# Tuning a helical minibinder against a HicB family protein

The target, a HicB family protein from the Parcubacteria group: MKKNSFTAVYKKTGKWYAAWVEEMSGVNTQGRTIKEARENLKEALALVIEENRLINRPKSRKNIIRESVVV

The starting 90-residue binder: NEDEKEEREEIKEFAREIKRLIRRILNVLDRNEEFYAEIAEKEPESDDDEEDEEILEEQYKLEKRALRRQKKNLKKKLKKLDEMLKELLQ

Predicted starting complex, target first:
Amino acid sequence: MKKNSFTAVYKKTGKWYAAWVEEMSGVNTQGRTIKEARENLKEALALVIEENRLINRPKSRKNIIRESVVV
Amino acid sequence: NEDEKEEREEIKEFAREIKRLIRRILNVLDRNEEFYAEIAEKEPESDDDEEDEEILEEQYKLEKRALRRQKKNLKKKLKKLDEMLKELLQ
């Protein structure tokens, strides 16, 4: 069973599909087909996750503990 | 100083990660350009109509707003990442 998965939503809007993720704001894209929107959504999600990792990276290595959190 | 050397290497790696993300966002903007161009074009005629024309116009306005916001948000991310890079290398 997959852990930490996200839920993709697609909505047809005129000429294309809008796509977003329900669990996280700021992950939005579009595509002319659901297949295209899906691939673009995977990229958009990866970009947001990577951006957040860079923004929230500790400034110093000292006194840092990292561990995985599963929900 | 091994600690200072390791810190400088971490700063360099962090800078590379920021630059890589900037490039990926620029590529996304480039790929989205066709969608942005379509919402900027005006189509003078209506194929159908009646009351459906008003509904289509409102939906079209919402689509334009969403894409303009997306473009602005992507550009805002680029500006923030560039500022992070400048602070890191100073």

The site spans a helical face of the target, including E43, L47, E51 and L54, the nearby loop residues R57 and R61, and strands carrying T13, W16, N28 and Q30. The binder lays two helices across it. Every structure here is a computer model, and every binding outcome is a prediction drawn from such models, not a measurement. All swaps are in the binder, and each candidate is built from and compared with the best design so far.

## The target's helical face

The first candidate combines F14Q and A66T. Binder F14, in the first helix, rests against target L54 and R57, while A66, in the second, has no lasting contact. The pair is predicted to be tolerated, with no real change, so the starting design stays. Q14 only grazes R57, and T66 stays out of contact. Binder I18 now reaches L54, which may make up for the missing ring.

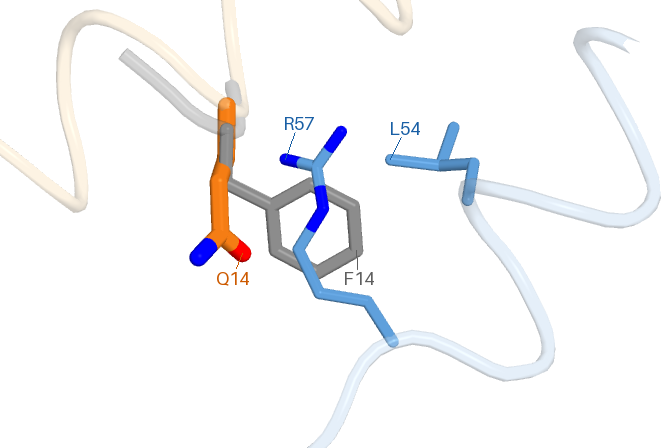
F14Q beside target L54 and R57, with the old side chain in gray, the new one in orange and target residues in blue. The close-ups each come from a single predicted structure, whose polar contacts are dashed; only those that persist from model to model count as bonds in the text.

Next come R31H and K77R. Binder R31 forms a salt bridge with target E43, and K77 both leans on and pairs with target E51. This combination is predicted to be advantageous and becomes the best design so far. H31 leaves the interface, but binder R24 takes over E43, I25 settles on target L47, and R77 keeps the bridge to E51. The benefit may come from keeping both charge pairs while adding nonpolar contact, though neither swap is tested alone.

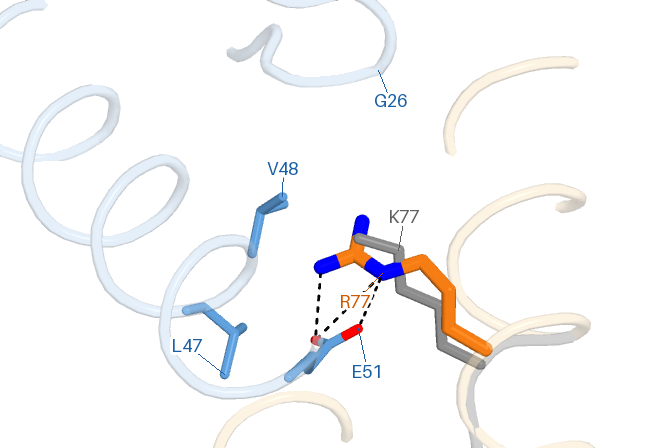
K77R near target G26, L47, V48 and E51.

## Around target T13 and W16

E6Y and E63N alter two glutamates. Binder E6 pairs with target R61, while E63 lies against target T13 and hydrogen-bonds to it and to the G14 backbone. The prediction is severely damaging, and the candidate is dropped. No reliable binding arrangement emerges. Tyrosine cannot form a salt bridge and asparagine has a shorter reach, so either could be responsible.

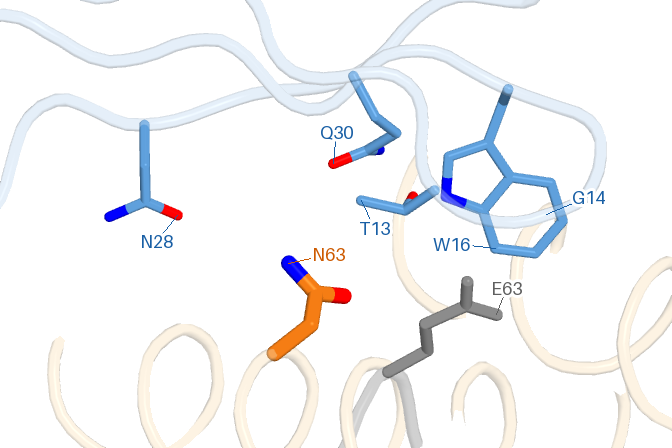
E63N laid onto the earlier design's pose, with target T13, G14, W16, N28 and Q30.

Another candidate carries H31K and L67Y. Binder H31 has no steady partner, and L67 sits against target W16 and Q30. These swaps are predicted to be damaging and are not kept. K31 bridges to target E43, but binder R24 loses that bridge, so one pairing merely replaces another. Y67 only brushes target T13 and A18, suggesting that the larger ring fits poorly where leucine sat.

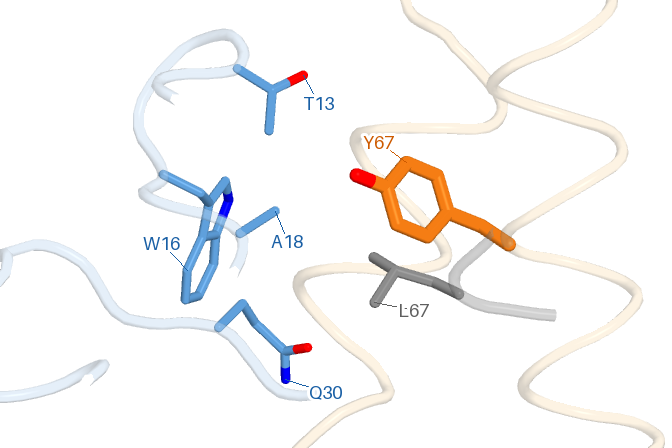
L67Y with target T13, W16, A18 and Q30.

I25L, E63M and R77Q arrive together. Binder I25 touches target L47, E63 bonds to target T13 and G14, and R77 pairs with target E51. The set is predicted to be highly damaging and is discarded. The model cannot place the binder with confidence. As with E63N, a weakened hold on T13 and G14 is a plausible cause, but the charge facing E51 also disappears.

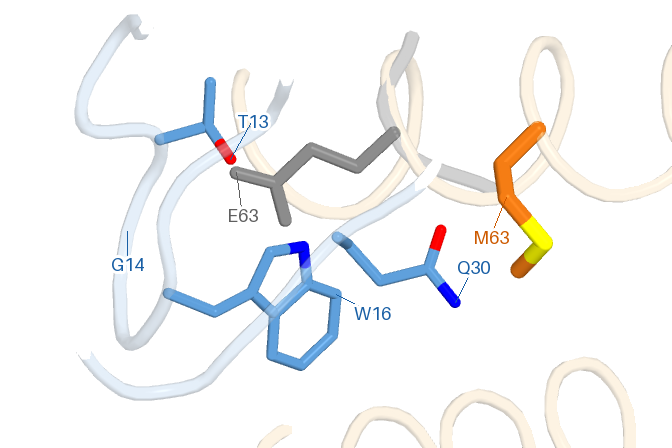
E63M laid onto the earlier design's pose, with target T13, G14, W16 and Q30.

F35Q and L67M change neighbors of target W16. Binder F35 covers target W16, Q30, G31 and R32, while L67 meets W16 and Q30. Together they are predicted to be damaging, leaving the best design so far unchanged. M67 keeps the same partners. Q35 adds hydrogen bonds to Q30 but no longer covers G31 and R32, and binder R24 loses target E43. Exposed hydrogen bonds compete with water, so they may be poor payment for a lost aromatic surface.

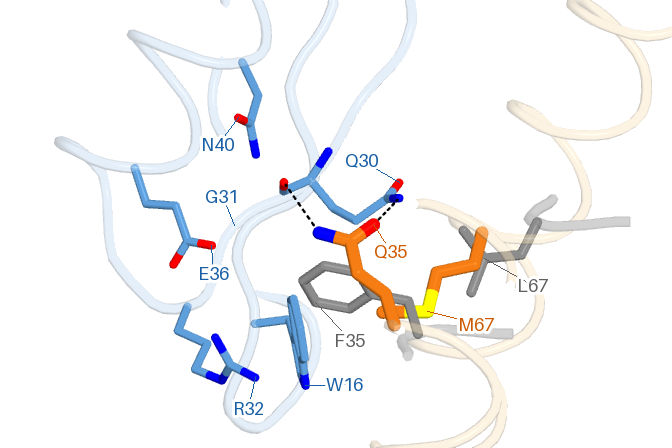
F35Q and L67M with target W16, Q30, G31, R32, E36 and N40.

## From target R57 to E51

The next candidate has F14E, V28A and K80E. Binder F14 lies on target L54 and R57, V28 skims target E43 and L47, and K80 rests on target I55. The trio is predicted to be advantageous, and all three swaps are carried forward. E14 forms a salt bridge with R57, A28 just reaches L47, and E80 lightly touches target K59.

The binder also shifts. Its D52 now meets target T13 and G14, Q59 and E63 engage the strand around target N28, and Q70 lies by target E51. An acid facing R57 offers a charge pair that neither phenylalanine nor glutamine could make, but the credit could equally belong to the other swaps and the new pose.

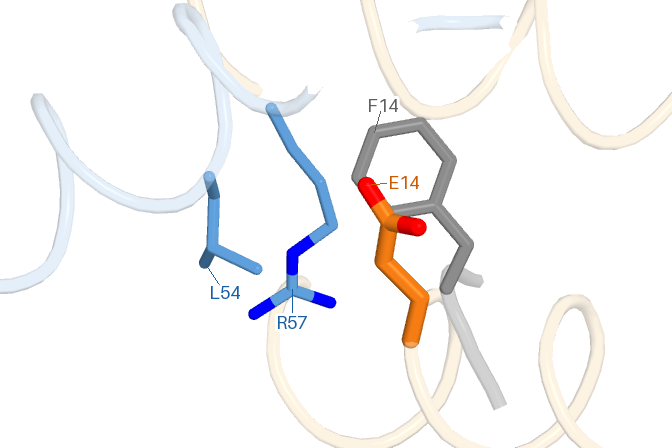
F14E with target L54 and R57.

L21F and Q70L both face the target's helix. Binder L21 nestles against target L47, E50 and E51. Q70 contacts target V48 and E51 and hydrogen-bonds to E51 and the L47 backbone. A strongly damaging effect is predicted, so neither swap stays. F21 keeps its partners and L70 remains in contact, but the hydrogen bonds vanish and binder L74 leaves target L54. Covering polar groups without bonding to them is probably costly, and the bulkier F21 may add strain.

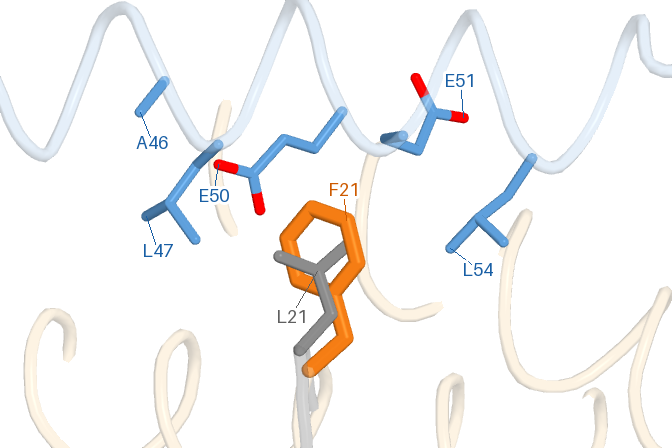
L21F with target A46, L47, E50, E51 and L54.

Then come I39H, R69N and N73L. Binder I39 leans on target W16, R69 grazes target E51, and N73 hydrogen-bonds to E51 while touching target I55. This candidate is predicted to be very damaging and is set aside. H39 hardly reaches W16, N69 makes no stable contact, and L73 retains only I55. Target E51 again loses a polar partner, a likely cost alongside the looser fit at W16.

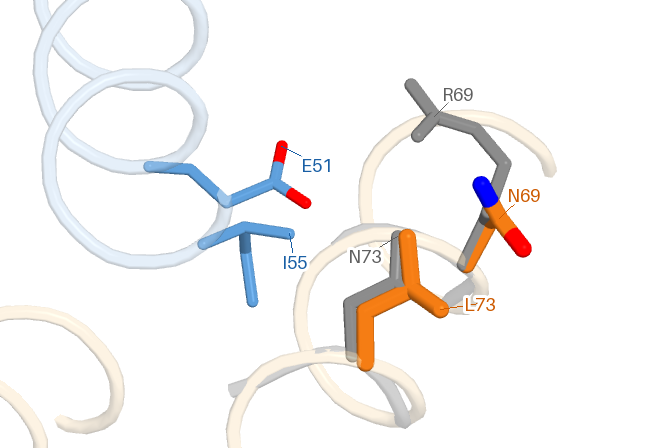
N73L and R69N with target E51 and I55.

## The strand near target N28 and the helix beside it

Q59Y, A66L and R77Y all lie in the binder's second helix. Q59 sits on target A18 and hydrogen-bonds to N28 and the backbones of A19 and T29. A66 lies against target G26, and R77 now only skims target L54, R57 and K59. The swaps are predicted to be severely damaging and are left behind. No dependable pose is found. Tyrosine is unlikely to reproduce glutamine's bonds, and leucine may not fit so close to G26.

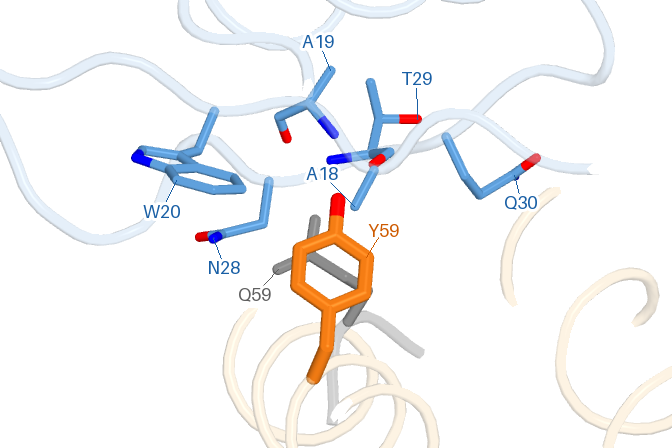
Q59Y laid onto the earlier design's pose, with target A18, A19, W20, N28, T29 and Q30.

The following candidate combines E17Q, D52Y and Q59R. Binder E17 touches target L54 and pairs with R57, D52 contacts target T13 and bonds to the G14 backbone, and Q59 holds the strands as before. The predicted effect is damaging, and the swaps are not retained. Q17 loses the salt bridge, and Y52 touches T13 and G14 without the hydrogen bond. R59 still bonds to target A19, but not to N28 or T29. Each swap appears to preserve contact while sacrificing polar pairing.

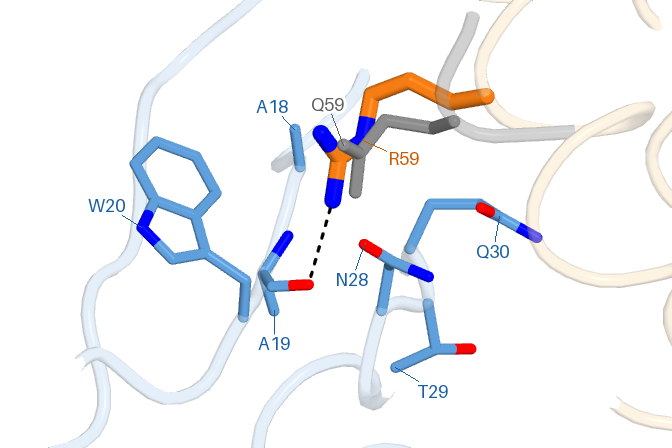
Q59R with target A18, A19, W20, N28, T29 and Q30.

E14W, E17I and Q70F replace binder E14 and E17, both paired with target R57, and Q70, bonded to target L47 and E51. They are predicted to be heavily damaging and go no further. The complex is too uncertain to read contacts from, but these nonpolar replacements probably leave R57 and E51 short of partners.

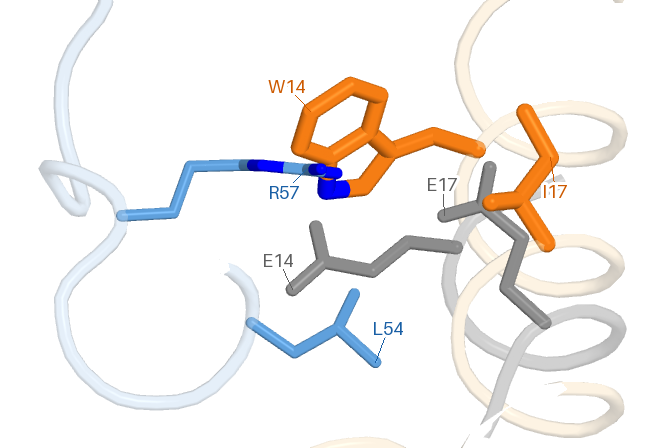
E14W and E17I laid onto the earlier design's pose, with target L54 and R57.

With L21R, E38D and Q70Y, the affected binder residues are L21 on target L47, E50 and E51, E38 on target W16 and R32, and Q70 at target L47, V48 and E51. Here too the prediction is severely damaging, and the candidate is dropped without a trustworthy pose. Leucine, phenylalanine and tyrosine at position 70 all accompany large setbacks, hinting that glutamine's size and amide both matter, though none is tested alone.

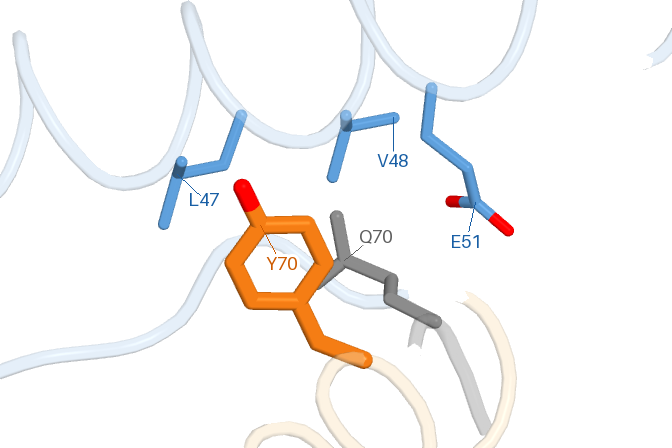
Q70Y laid onto the earlier design's pose, with target L47, V48 and E51.

Q59R returns, this time with E63D. Binder Q59 bonds to target A19, N28 and T29, while E63 lies on N28 and T29 and bonds to T29. The pair is predicted to be strongly damaging and is not adopted. R59 again keeps the bond to A19 but loses the others, and the shorter D63 touches only N28. With both binder residues releasing T29, the grip on this strand likely loosens.

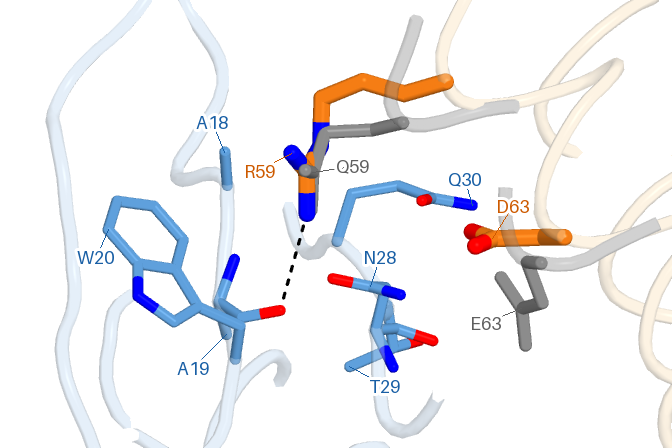
Q59R and E63D with target A18, A19, W20, N28, T29 and Q30.

## The patch at target W16 and Q30

F35Y and I39V change binder F35, which covers target W16 and Q30, and I39, which also touches W16. They are predicted to be tolerated, with no clear gain or loss, so the best design so far stands. Y35 and V39 keep the same partners. An aromatic ring with a branched nonpolar neighbor seems sufficient here.

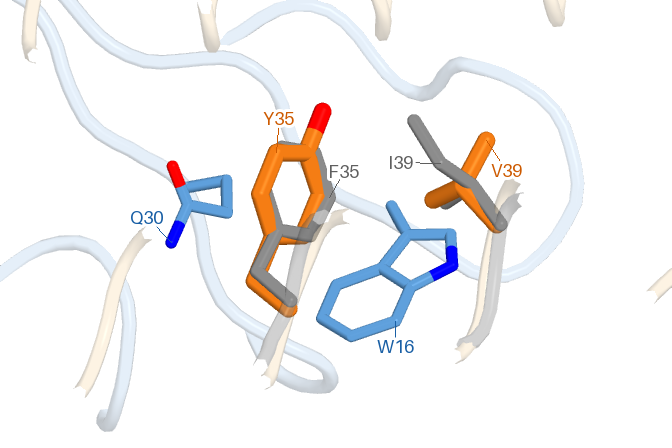
F35Y and I39V with target W16 and Q30.

Another candidate brings F35L, Y60K and A66T. Binder F35 rests on target W16 and Q30, Y60 has no persistent contact, and A66 meets target G26. This set is predicted to be highly damaging and is discarded. With no confident placement, contacts cannot identify the cause. Losing the ring at position 35 is one possibility. A66T is another: it was part of a tolerated pair when position 66 was out of contact, but may now crowd G26.

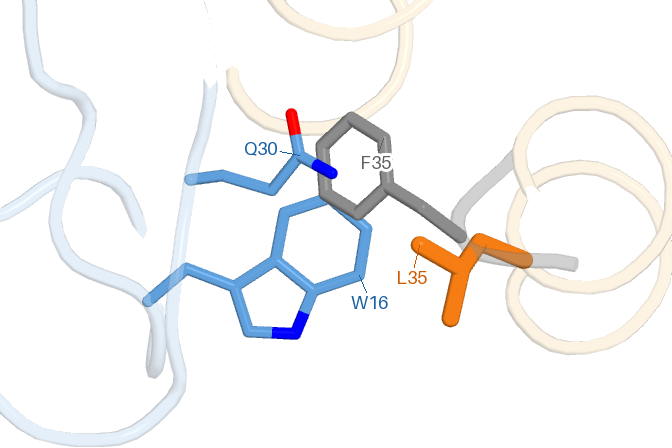
F35L laid onto the earlier design's pose, with target W16 and Q30.

## The whole interface

The best design overall carries F14E, V28A, R31H, K77R and K80E. It is predicted to be far better than the start, and its interface is modeled with confidence.

Its sequence: NEDEKEEREEIKEEAREIKRLIRRILNALDHNEEFYAEIAEKEPESDDDEEDEEILEEQYKLEKRALRRQKKNLKKRLKELDEMLKELLQ

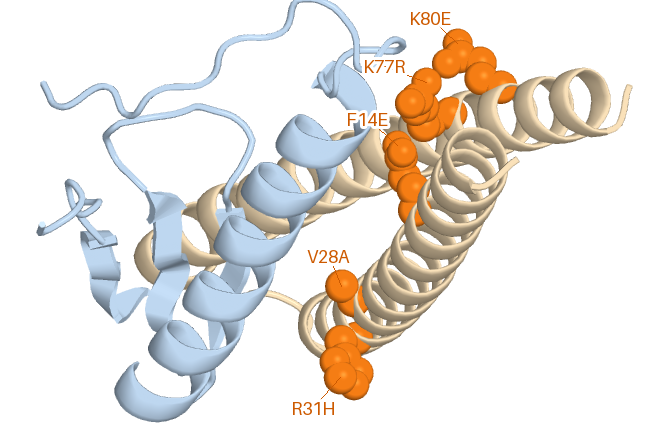
The final complex, with the target in pale blue, the binder in pale orange and side chains that differ from the start as orange spheres.

Because swaps come in groups, preferences at single positions remain inferences. On the binder's first helix, the predictions favor acids at 10, 14 and 17 facing target R61 and R57, and arginine at 24 facing target E43 and E50. Aliphatic side chains at binder 18, 21 and 25 cover target L54 and L47. Target W16 is best met by phenylalanine or tyrosine at 35 and isoleucine or valine at 39, with binder E38 reaching target R32.

On the second helix, the predictions favor polar side chains of the right length: D52 at the target's G14 backbone, Q59 and E63 along target N28 and T29, and Q70 and N73 at target E51. A small residue at 66 appears to suit target G26. They disfavor shortening E63, putting bulk at 59 or 66, removing the ring at 35, and trading hydrogen bonds or salt bridges for nonpolar contact alone.